# Charge, Grease and Strand Edges: Study Questions on a Binder for YbeY

How does a small protein hold a surface that is oily in one place, charged in the next, and lined with exposed backbone? That is the problem posed by this site on endoribonuclease YbeY, a bacterial enzyme involved in RNA processing. The binder is a 74-residue miniprotein. All structures and binding changes here are computed by a model; nobody has observed them in an experiment.

Target, YbeY: MGKGVVRVSIKNFTRQNLKVLTGVPFSTVSDAVLPGWEVSLVFVGATKARSLNQSLRSKSYIPNVLSYEVGTKSGEIIICLSEAATESPRFGMNERNFVLLLFIHGLLHLEGRAHGATMEQCEQKLLAKFLPAQASAKGRVRTSPNVSTNRNRNRHRHIPGKTGRG

Starting binder, the first parent sequence: TKEERREFFRYFLLNLADNQNLSGPEGEFKVKVQGKDVIVRYKRKETEYDEKLMIELYFPDEKKEKPYRVIFIP

On the target, Leu52, Leu56, Tyr68 and Val70 offer nonpolar surface. Glu38 and Glu76 carry negative charge, Lys48 and Arg57 positive charge. The binder faces them with its first helix, several loops and its last strand. Each round below tests one or two edits on the current parent sequence. Try to guess each result before reading on.

## Binder strands and the Leu56 pocket

What happens when R44V replaces a charged side chain on the binder's second strand with a small nonpolar one? Predicted affinity falls sharply, and the parent sequence stays as it is. The Arg44 side chain hydrogen-bonds to the backbone of the target's Leu56. Valine has no polar group to do that, which probably contributes. The model finds no dependable placement for this variant, so its new contacts cannot be read.

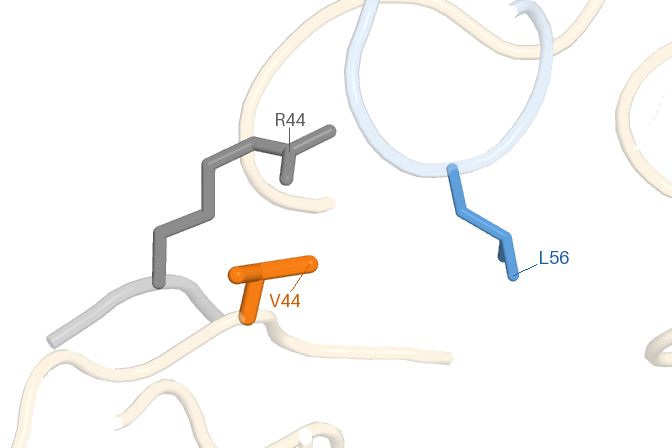
Close-up of R44V laid onto the earlier design's pose, with the old side chain gray, the new one orange and the target's Leu56 blue. In every panel, a dashed line is a polar contact in that particular model; the discussion ignores those that don't recur across predictions.

Binder Phe72 lies on the last strand. Does F72L, which swaps an aromatic ring for a branched chain, matter? The variant ranks about level with its parent, and the edit is not kept. Phe72 rests against the target's Leu56 and Tyr68, and Leu72 touches the same pair. A nonpolar side chain of this size seems to be enough here, ring or no ring.

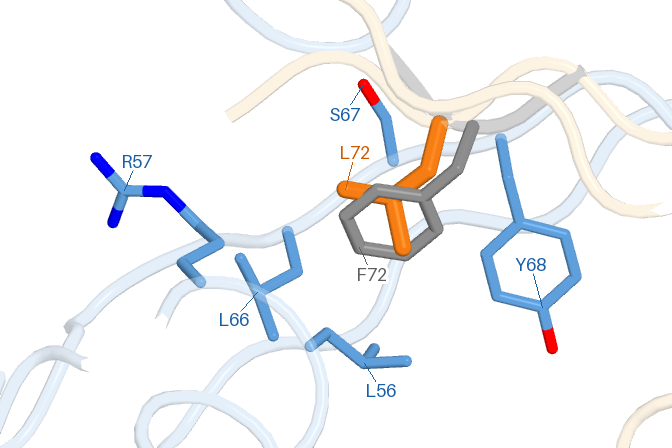
Close-up of F72L beside the target's Leu56, Arg57, Leu66, Ser67 and Tyr68.

Now two edits arrive together: L13M in the first helix and F72V on the last strand. How does the pair fare? It ranks worse, so neither edit is carried forward. Leu13 touches the target's Leu52, Leu56 and Tyr68, while Met13 loses Tyr68. Val72 keeps Tyr68 but loses Leu56. Thinner nonpolar contact may explain the drop, though the round cannot divide the blame.

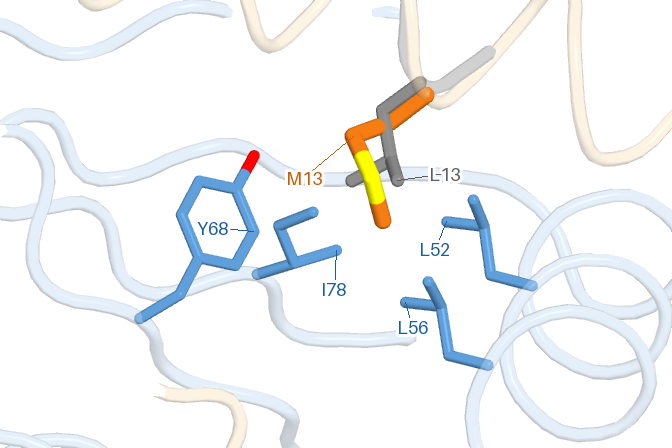
Close-up of L13M beside the target's Leu52, Leu56, Tyr68 and Ile78.

## From the helix end to the last strand

Near the end of the first helix, D18P exchanges an acid for a proline. Is that a gain or a loss? The edit is expected to help, and D18P joins the parent sequence. Asp18 forms a salt bridge with the target's Lys48; Pro18 gives that up and sits against Ser51 instead. Nearby, Leu14 reaches Val44, Leu22 reaches Leu56, and the backbone of Ala17 hydrogen-bonds to Ser55, although Ala17 and Asn21 lose some packing. Perhaps the added nonpolar contact and hydrogen bond outweigh the lost charge pair.

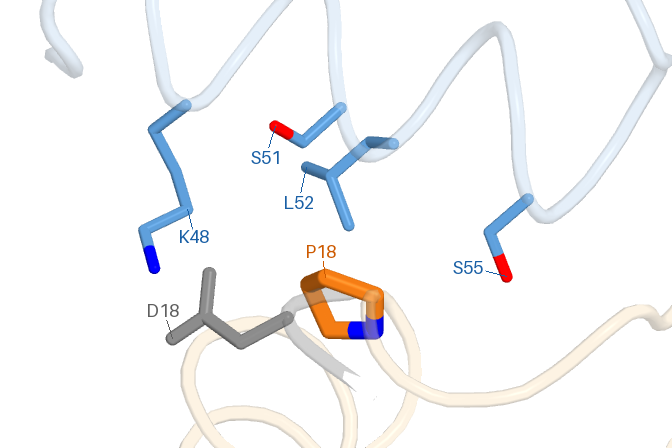
Close-up of D18P beside the target's Lys48, Ser51, Leu52 and Ser55.

What if asparagine is placed at two distant points at once, R6N in the first helix and I73N on the last strand? The double variant ranks far worse and is set aside. Arg6 has a salt bridge with the target's Glu38, hydrogen bonds to Ser40 and Ser74, and packing against Val70 and Gly75; Asn6 keeps only Val70. Ile73 gives up its backbone pairing with Ser67 and its packing on His109 and Leu110, leaving Asn73 with glancing contact. Losing charge at one site and nonpolar surface at the other could both hurt, and this round does not separate them.

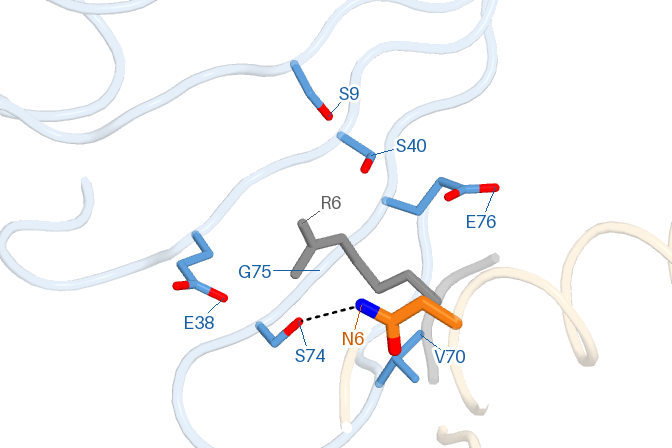
Close-up of R6N beside the target's Ser9, Glu38, Ser40, Val70, Ser74, Gly75 and Glu76.

Phe9 sits one helical turn before Leu13. Can F9H, another ring but a more polar one, stand in for it? Predicted affinity drops steeply, and the parent sequence keeps Phe9. Phe9 lies against the target's Tyr68, whereas His9 moves to Val70. The likely trouble is a polar ring set against a nonpolar surface.

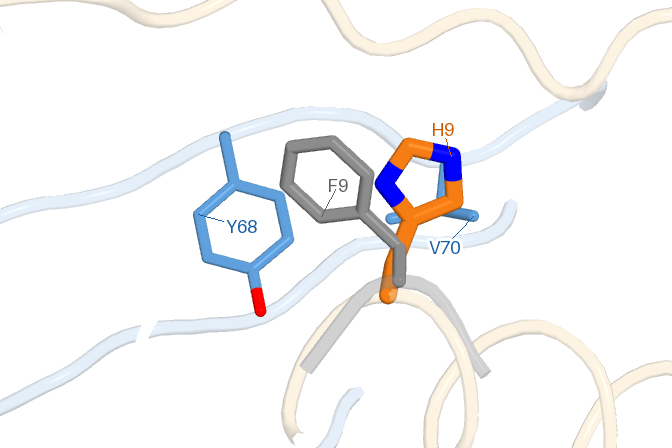
Close-up of F9H beside the target's Tyr68 and Val70.

Two leucines come next: Q20L in the loop after the helix and P74L at the binder's last residue. What do they do together? The pair ranks better, and both edits enter the parent sequence. Residue 20 hydrogen-bonds to the target's Ser55 through its own backbone, so that bond survives the change of side chain. At the chain end, a backbone hydrogen bond to His109 gives way to Leu74 packing on Arg57. Asp50 also gains a hydrogen bond to His115, while Ile73 loses its backbone pairing with Ser67. Added nonpolar surface may help, but the credit cannot be assigned to either leucine.

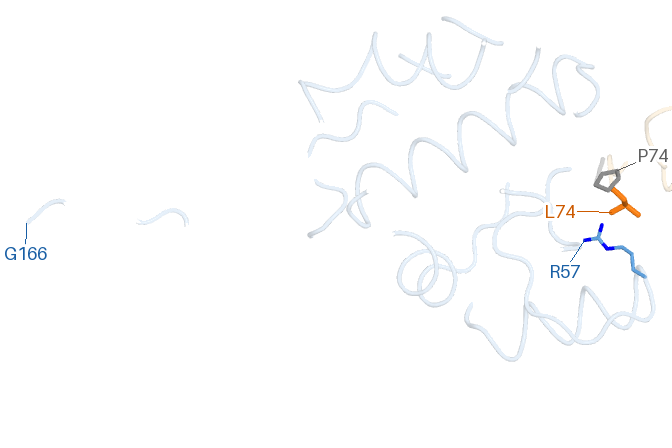
Close-up of P74L beside the target's Arg57 and Gly166.

## The charged face and the loops

Lys2 opens the first helix. What does K2L do by trading its charge for a nonpolar chain? The variant ranks worse, and Lys2 stays. Its side chain hydrogen-bonds to the backbone of the target's Thr72 and lies along Glu38 and Ser74. Leu2 has only light contact around Val70 to Ser74, and Arg6 loses its packing on Glu38 and Gly75. A nonpolar chain cannot replace a positive one beside an acid, which is a plausible cause.

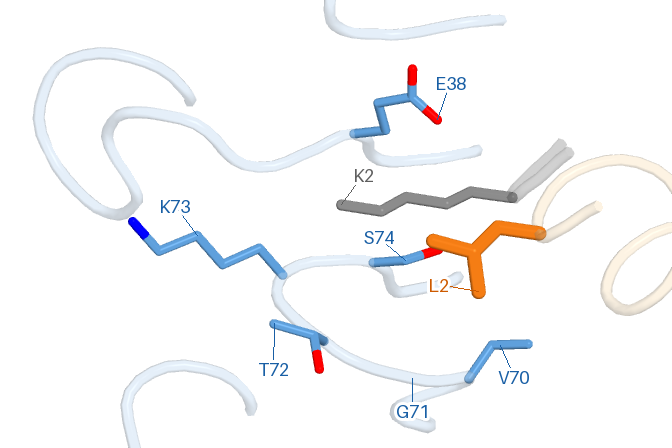
Close-up of K2L beside the target's Glu38, Val70, Gly71, Thr72, Lys73 and Ser74.

E3R and R10I change charges at two points on the same helix. Which way does the pair move the ranking? Far down, so both are dropped. Glu3 only grazes the target's Glu38, and Arg3 finds no lasting contact. Arg10 has more to lose: Ile10 still covers Phe13, Val42 and Glu76, but the salt bridge with Glu76 and the hydrogen bond to Ser40 vanish. That loss of charge pairing is a reasonable suspect, yet the edits came together and neither is isolated.

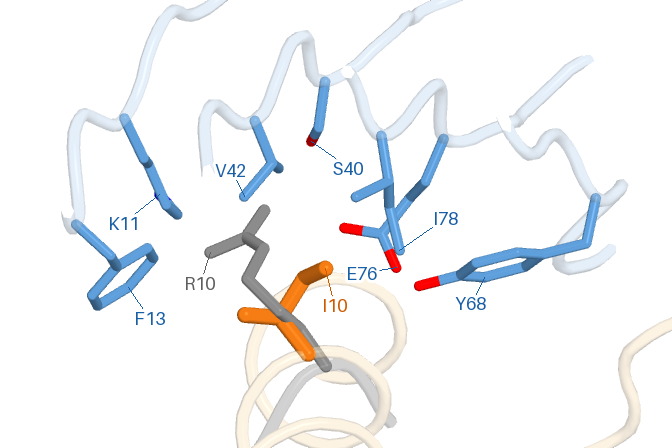
Close-up of R10I beside the target's Lys11, Phe13, Ser40, Val42, Tyr68, Glu76 and Ile78.

Does the charge on Asp50, in a binder loop, matter? D50N tests it by keeping nearly the same size. The result is about even, and the parent sequence is unchanged. Asp50 touches the target's Ala114 and hydrogen-bonds to His115; Asn50 holds neither reliably. Elsewhere, Ile73 regains its backbone pairing with Ser67 while Pro18 loses Ser51. The lost contacts at position 50 apparently count for little in the model.

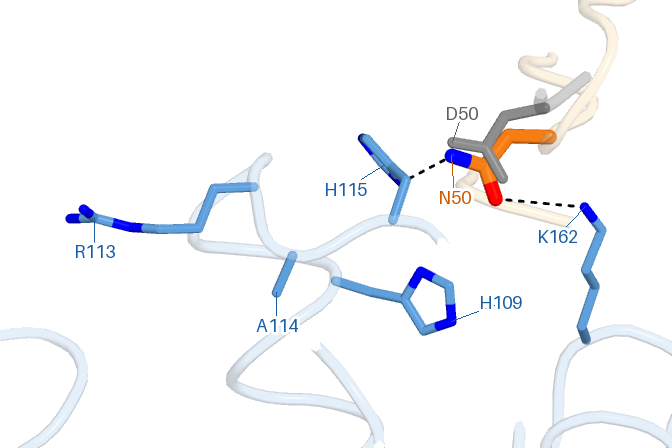
Close-up of D50N beside the target's His109, Arg113, Ala114, His115 and Lys162.

S23T in a loop and V70I on the last strand each add a little bulk. Is the extra carbon welcome? Predicted affinity falls a long way, and neither edit is kept. Ser23 pairs backbone to backbone with the target's Ser55, hydrogen-bonds to Ser58 and packs against Arg57 and Ser58; Thr23 retains only the packing. The binder's Ile70 still touches the target's Tyr68 and Val70, and adds Glu69. The lost hydrogen bonds at position 23 may matter, but contacts alone do not settle which edit does the harm.

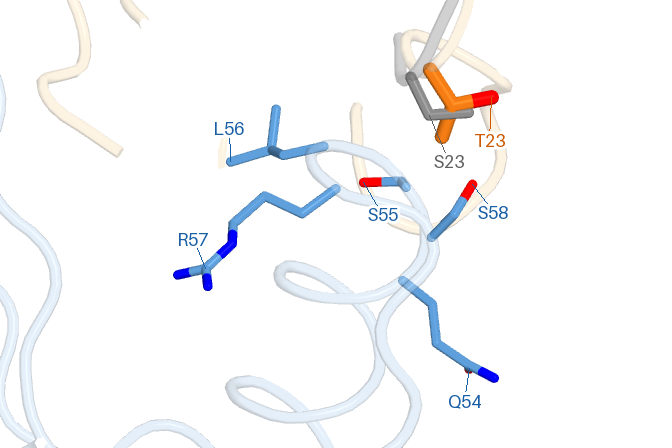
Close-up of S23T beside the target's Gln54, Ser55, Leu56, Arg57 and Ser58.

## Helix, loop and strand revisited

Here L13M is paired with Y49G, which strips a loop residue of its side chain. How does this combination do? It is expected to hurt badly, and the parent sequence stands. Leu13 rests on the target's Leu52 and Tyr68; Met13 shifts to Leu56 alone. Tyr49 has only slight contact with Ala114, so Gly49 gives up little directly. Poorer packing at position 13 is one possible cause, with the loop edit's share unknown.

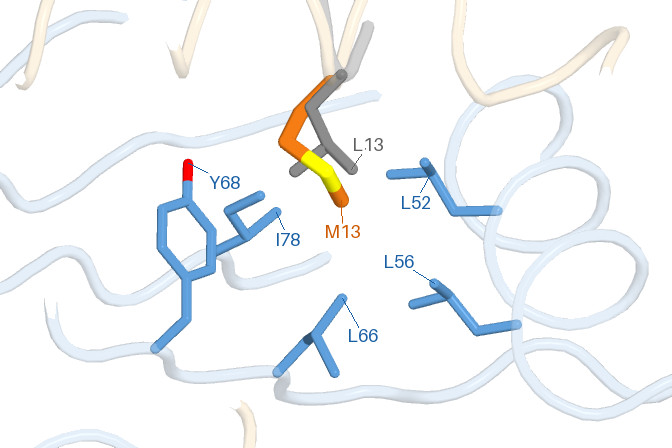
Close-up of L13M beside the target's Leu52, Leu56, Leu66, Tyr68 and Ile78.

At position 9, what does F9L do, losing the ring but staying nonpolar? It ranks about the same as its parent and is not adopted. The contact moves from the target's Tyr68 to Val70, just as it does with His9, yet the outcome differs. That suggests nonpolar character matters more here than aromaticity. Lys2 loses its listed contacts, while Arg5 gains a hydrogen bond to the backbone of Val70.

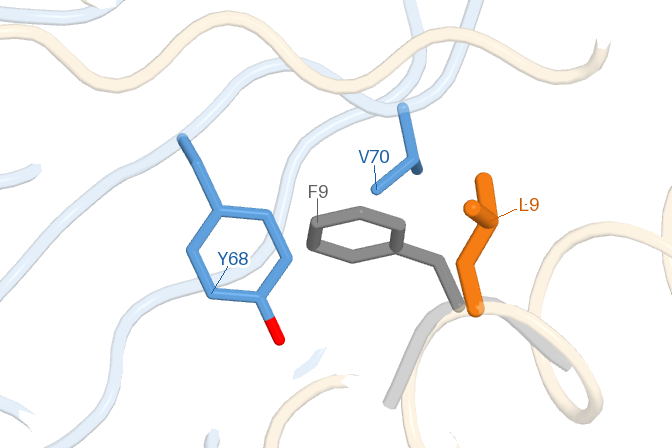
Close-up of F9L beside the target's Tyr68 and Val70.

K2R keeps the positive charge at the start of the helix, and D50N accompanies it. Does the pair shift the balance? Hardly at all, and the parent sequence remains. Arg2 still packs against the target's Glu38 and Ser74, adds a salt bridge with Glu38, and hydrogen-bonds to the backbone of Gly36 and Lys73 instead of Thr72. Asn50 touches Ala114 and His115 only lightly. Retained positive charge probably explains why position 2 tolerates the swap.

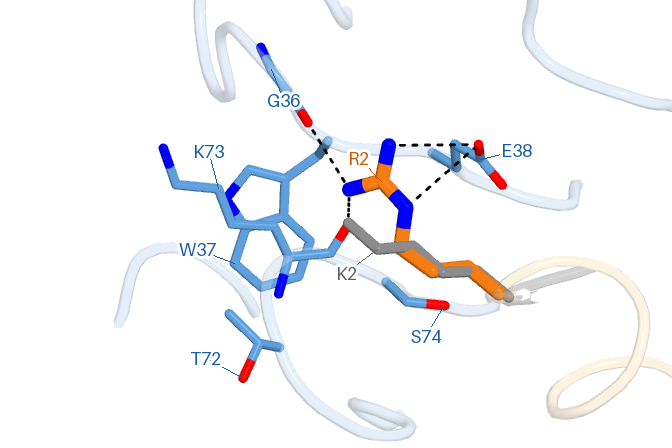
Close-up of K2R beside the target's Gly36, Trp37, Glu38, Thr72, Lys73 and Ser74.

Suppose D50N is joined instead by L13M. Where does that variant land? Much lower, so neither edit is kept. Met13 keeps the target's Tyr68 and gains Leu56 but loses Leu52, while Asn50 lightly meets Arg113 and Ala114. Since D50N alone is nearly neutral, suspicion falls on L13M, or on the two acting together. The contacts at position 13 look too similar to explain so large a drop.

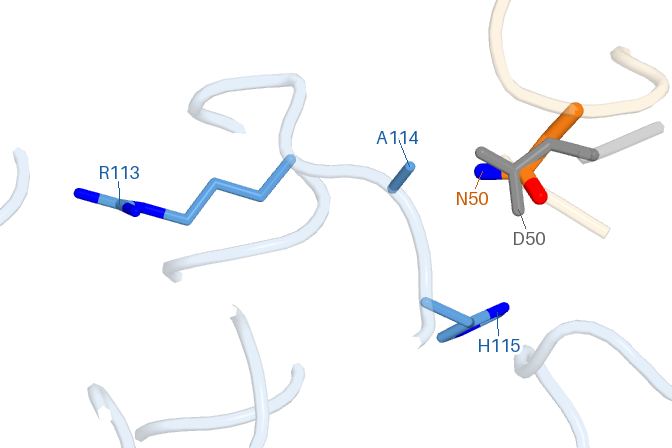
Close-up of D50N beside the target's Arg113, Ala114 and His115.

Y49I and V70R put a nonpolar chain in the loop and a charged one on the last strand. What is the net effect? The model predicts a severe loss, and both edits are rejected. Ile49 packs more firmly on the target's Ala114 than Tyr49 does. The binder's Arg70, however, only brushes Tyr68, Glu69 and Val70, where Val70 of the binder had packed, and Asp50 loses its contacts too. A charged chain against a nonpolar surface is a likely problem, though the edits are not separated.

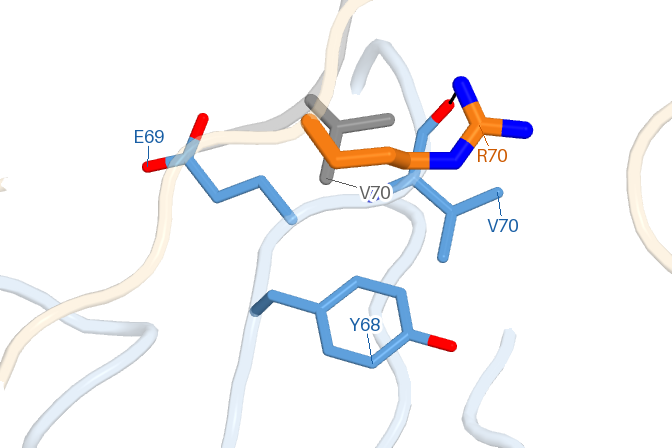
Close-up of V70R beside the target's Tyr68, Glu69 and Val70.

Finally, what does R6N do by itself? It ranks far worse, and Arg6 stays. The salt bridge with the target's Glu38 and the hydrogen bonds to Ser40 and Ser74 disappear, leaving Asn6 in faint contact with Val70 and Ser74. Lys2 forms its own salt bridge with Glu38, but that does not rescue the design. Asparagine is shorter and uncharged, which probably explains the loss.

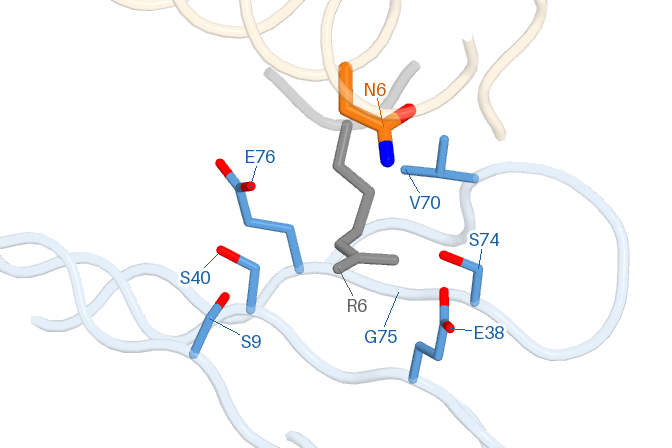
Close-up of R6N beside the target's Ser9, Glu38, Ser40, Val70, Ser74, Gly75 and Glu76.

The best design overall is therefore the starting binder with D18P, Q20L and P74L, and it ranks far better than the start.

Final binder: TKEERREFFRYFLLNLAPNLNLSGPEGEFKVKVQGKDVIVRYKRKETEYDEKLMIELYFPDEKKEKPYRVIFIL

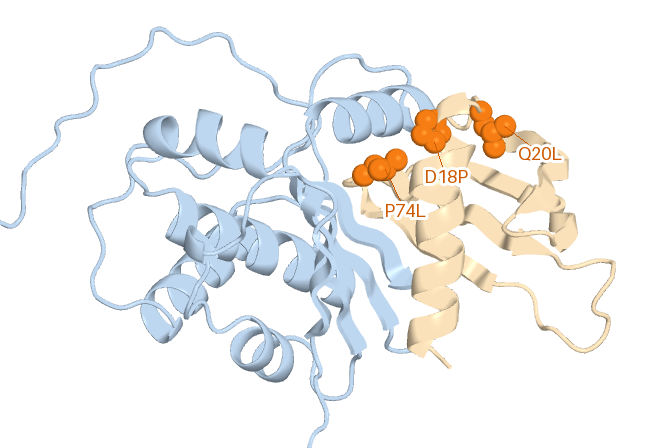
The whole final complex, with the target pale blue, the binder pale orange and the side chains that differ from the start shown as orange spheres.

## What this target wants from a binder

The predictions favor a positive charge at the head of the helix. Arg6 is the clearest case, since its loss alone is costly; position 2 accepts lysine or arginine but not leucine. Arg10 probably belongs with them, facing Glu76, although it was tested only alongside another edit. Arg44 also appears important, through its hydrogen bond to the backbone of Leu56.

Between these charges, the site favors nonpolar side chains. Position 9 takes phenylalanine or leucine but not histidine, and position 72 takes phenylalanine or leucine. Leucine looks like the safer choice at position 13, because every combination containing methionine ranks worse, though methionine was never tested alone. Proline at position 18 is favored over aspartate, and the leucines at 20 and 74 are favored as a pair.

Position 50 is forgiving: aspartate and asparagine rank alike. Keeping Ser23 and the binder's Val70 is prudent, but their separate roles remain unresolved. Above all, the predictions advise against removing charge opposite Glu38 or placing polar groups on the Tyr68 and Val70 surface.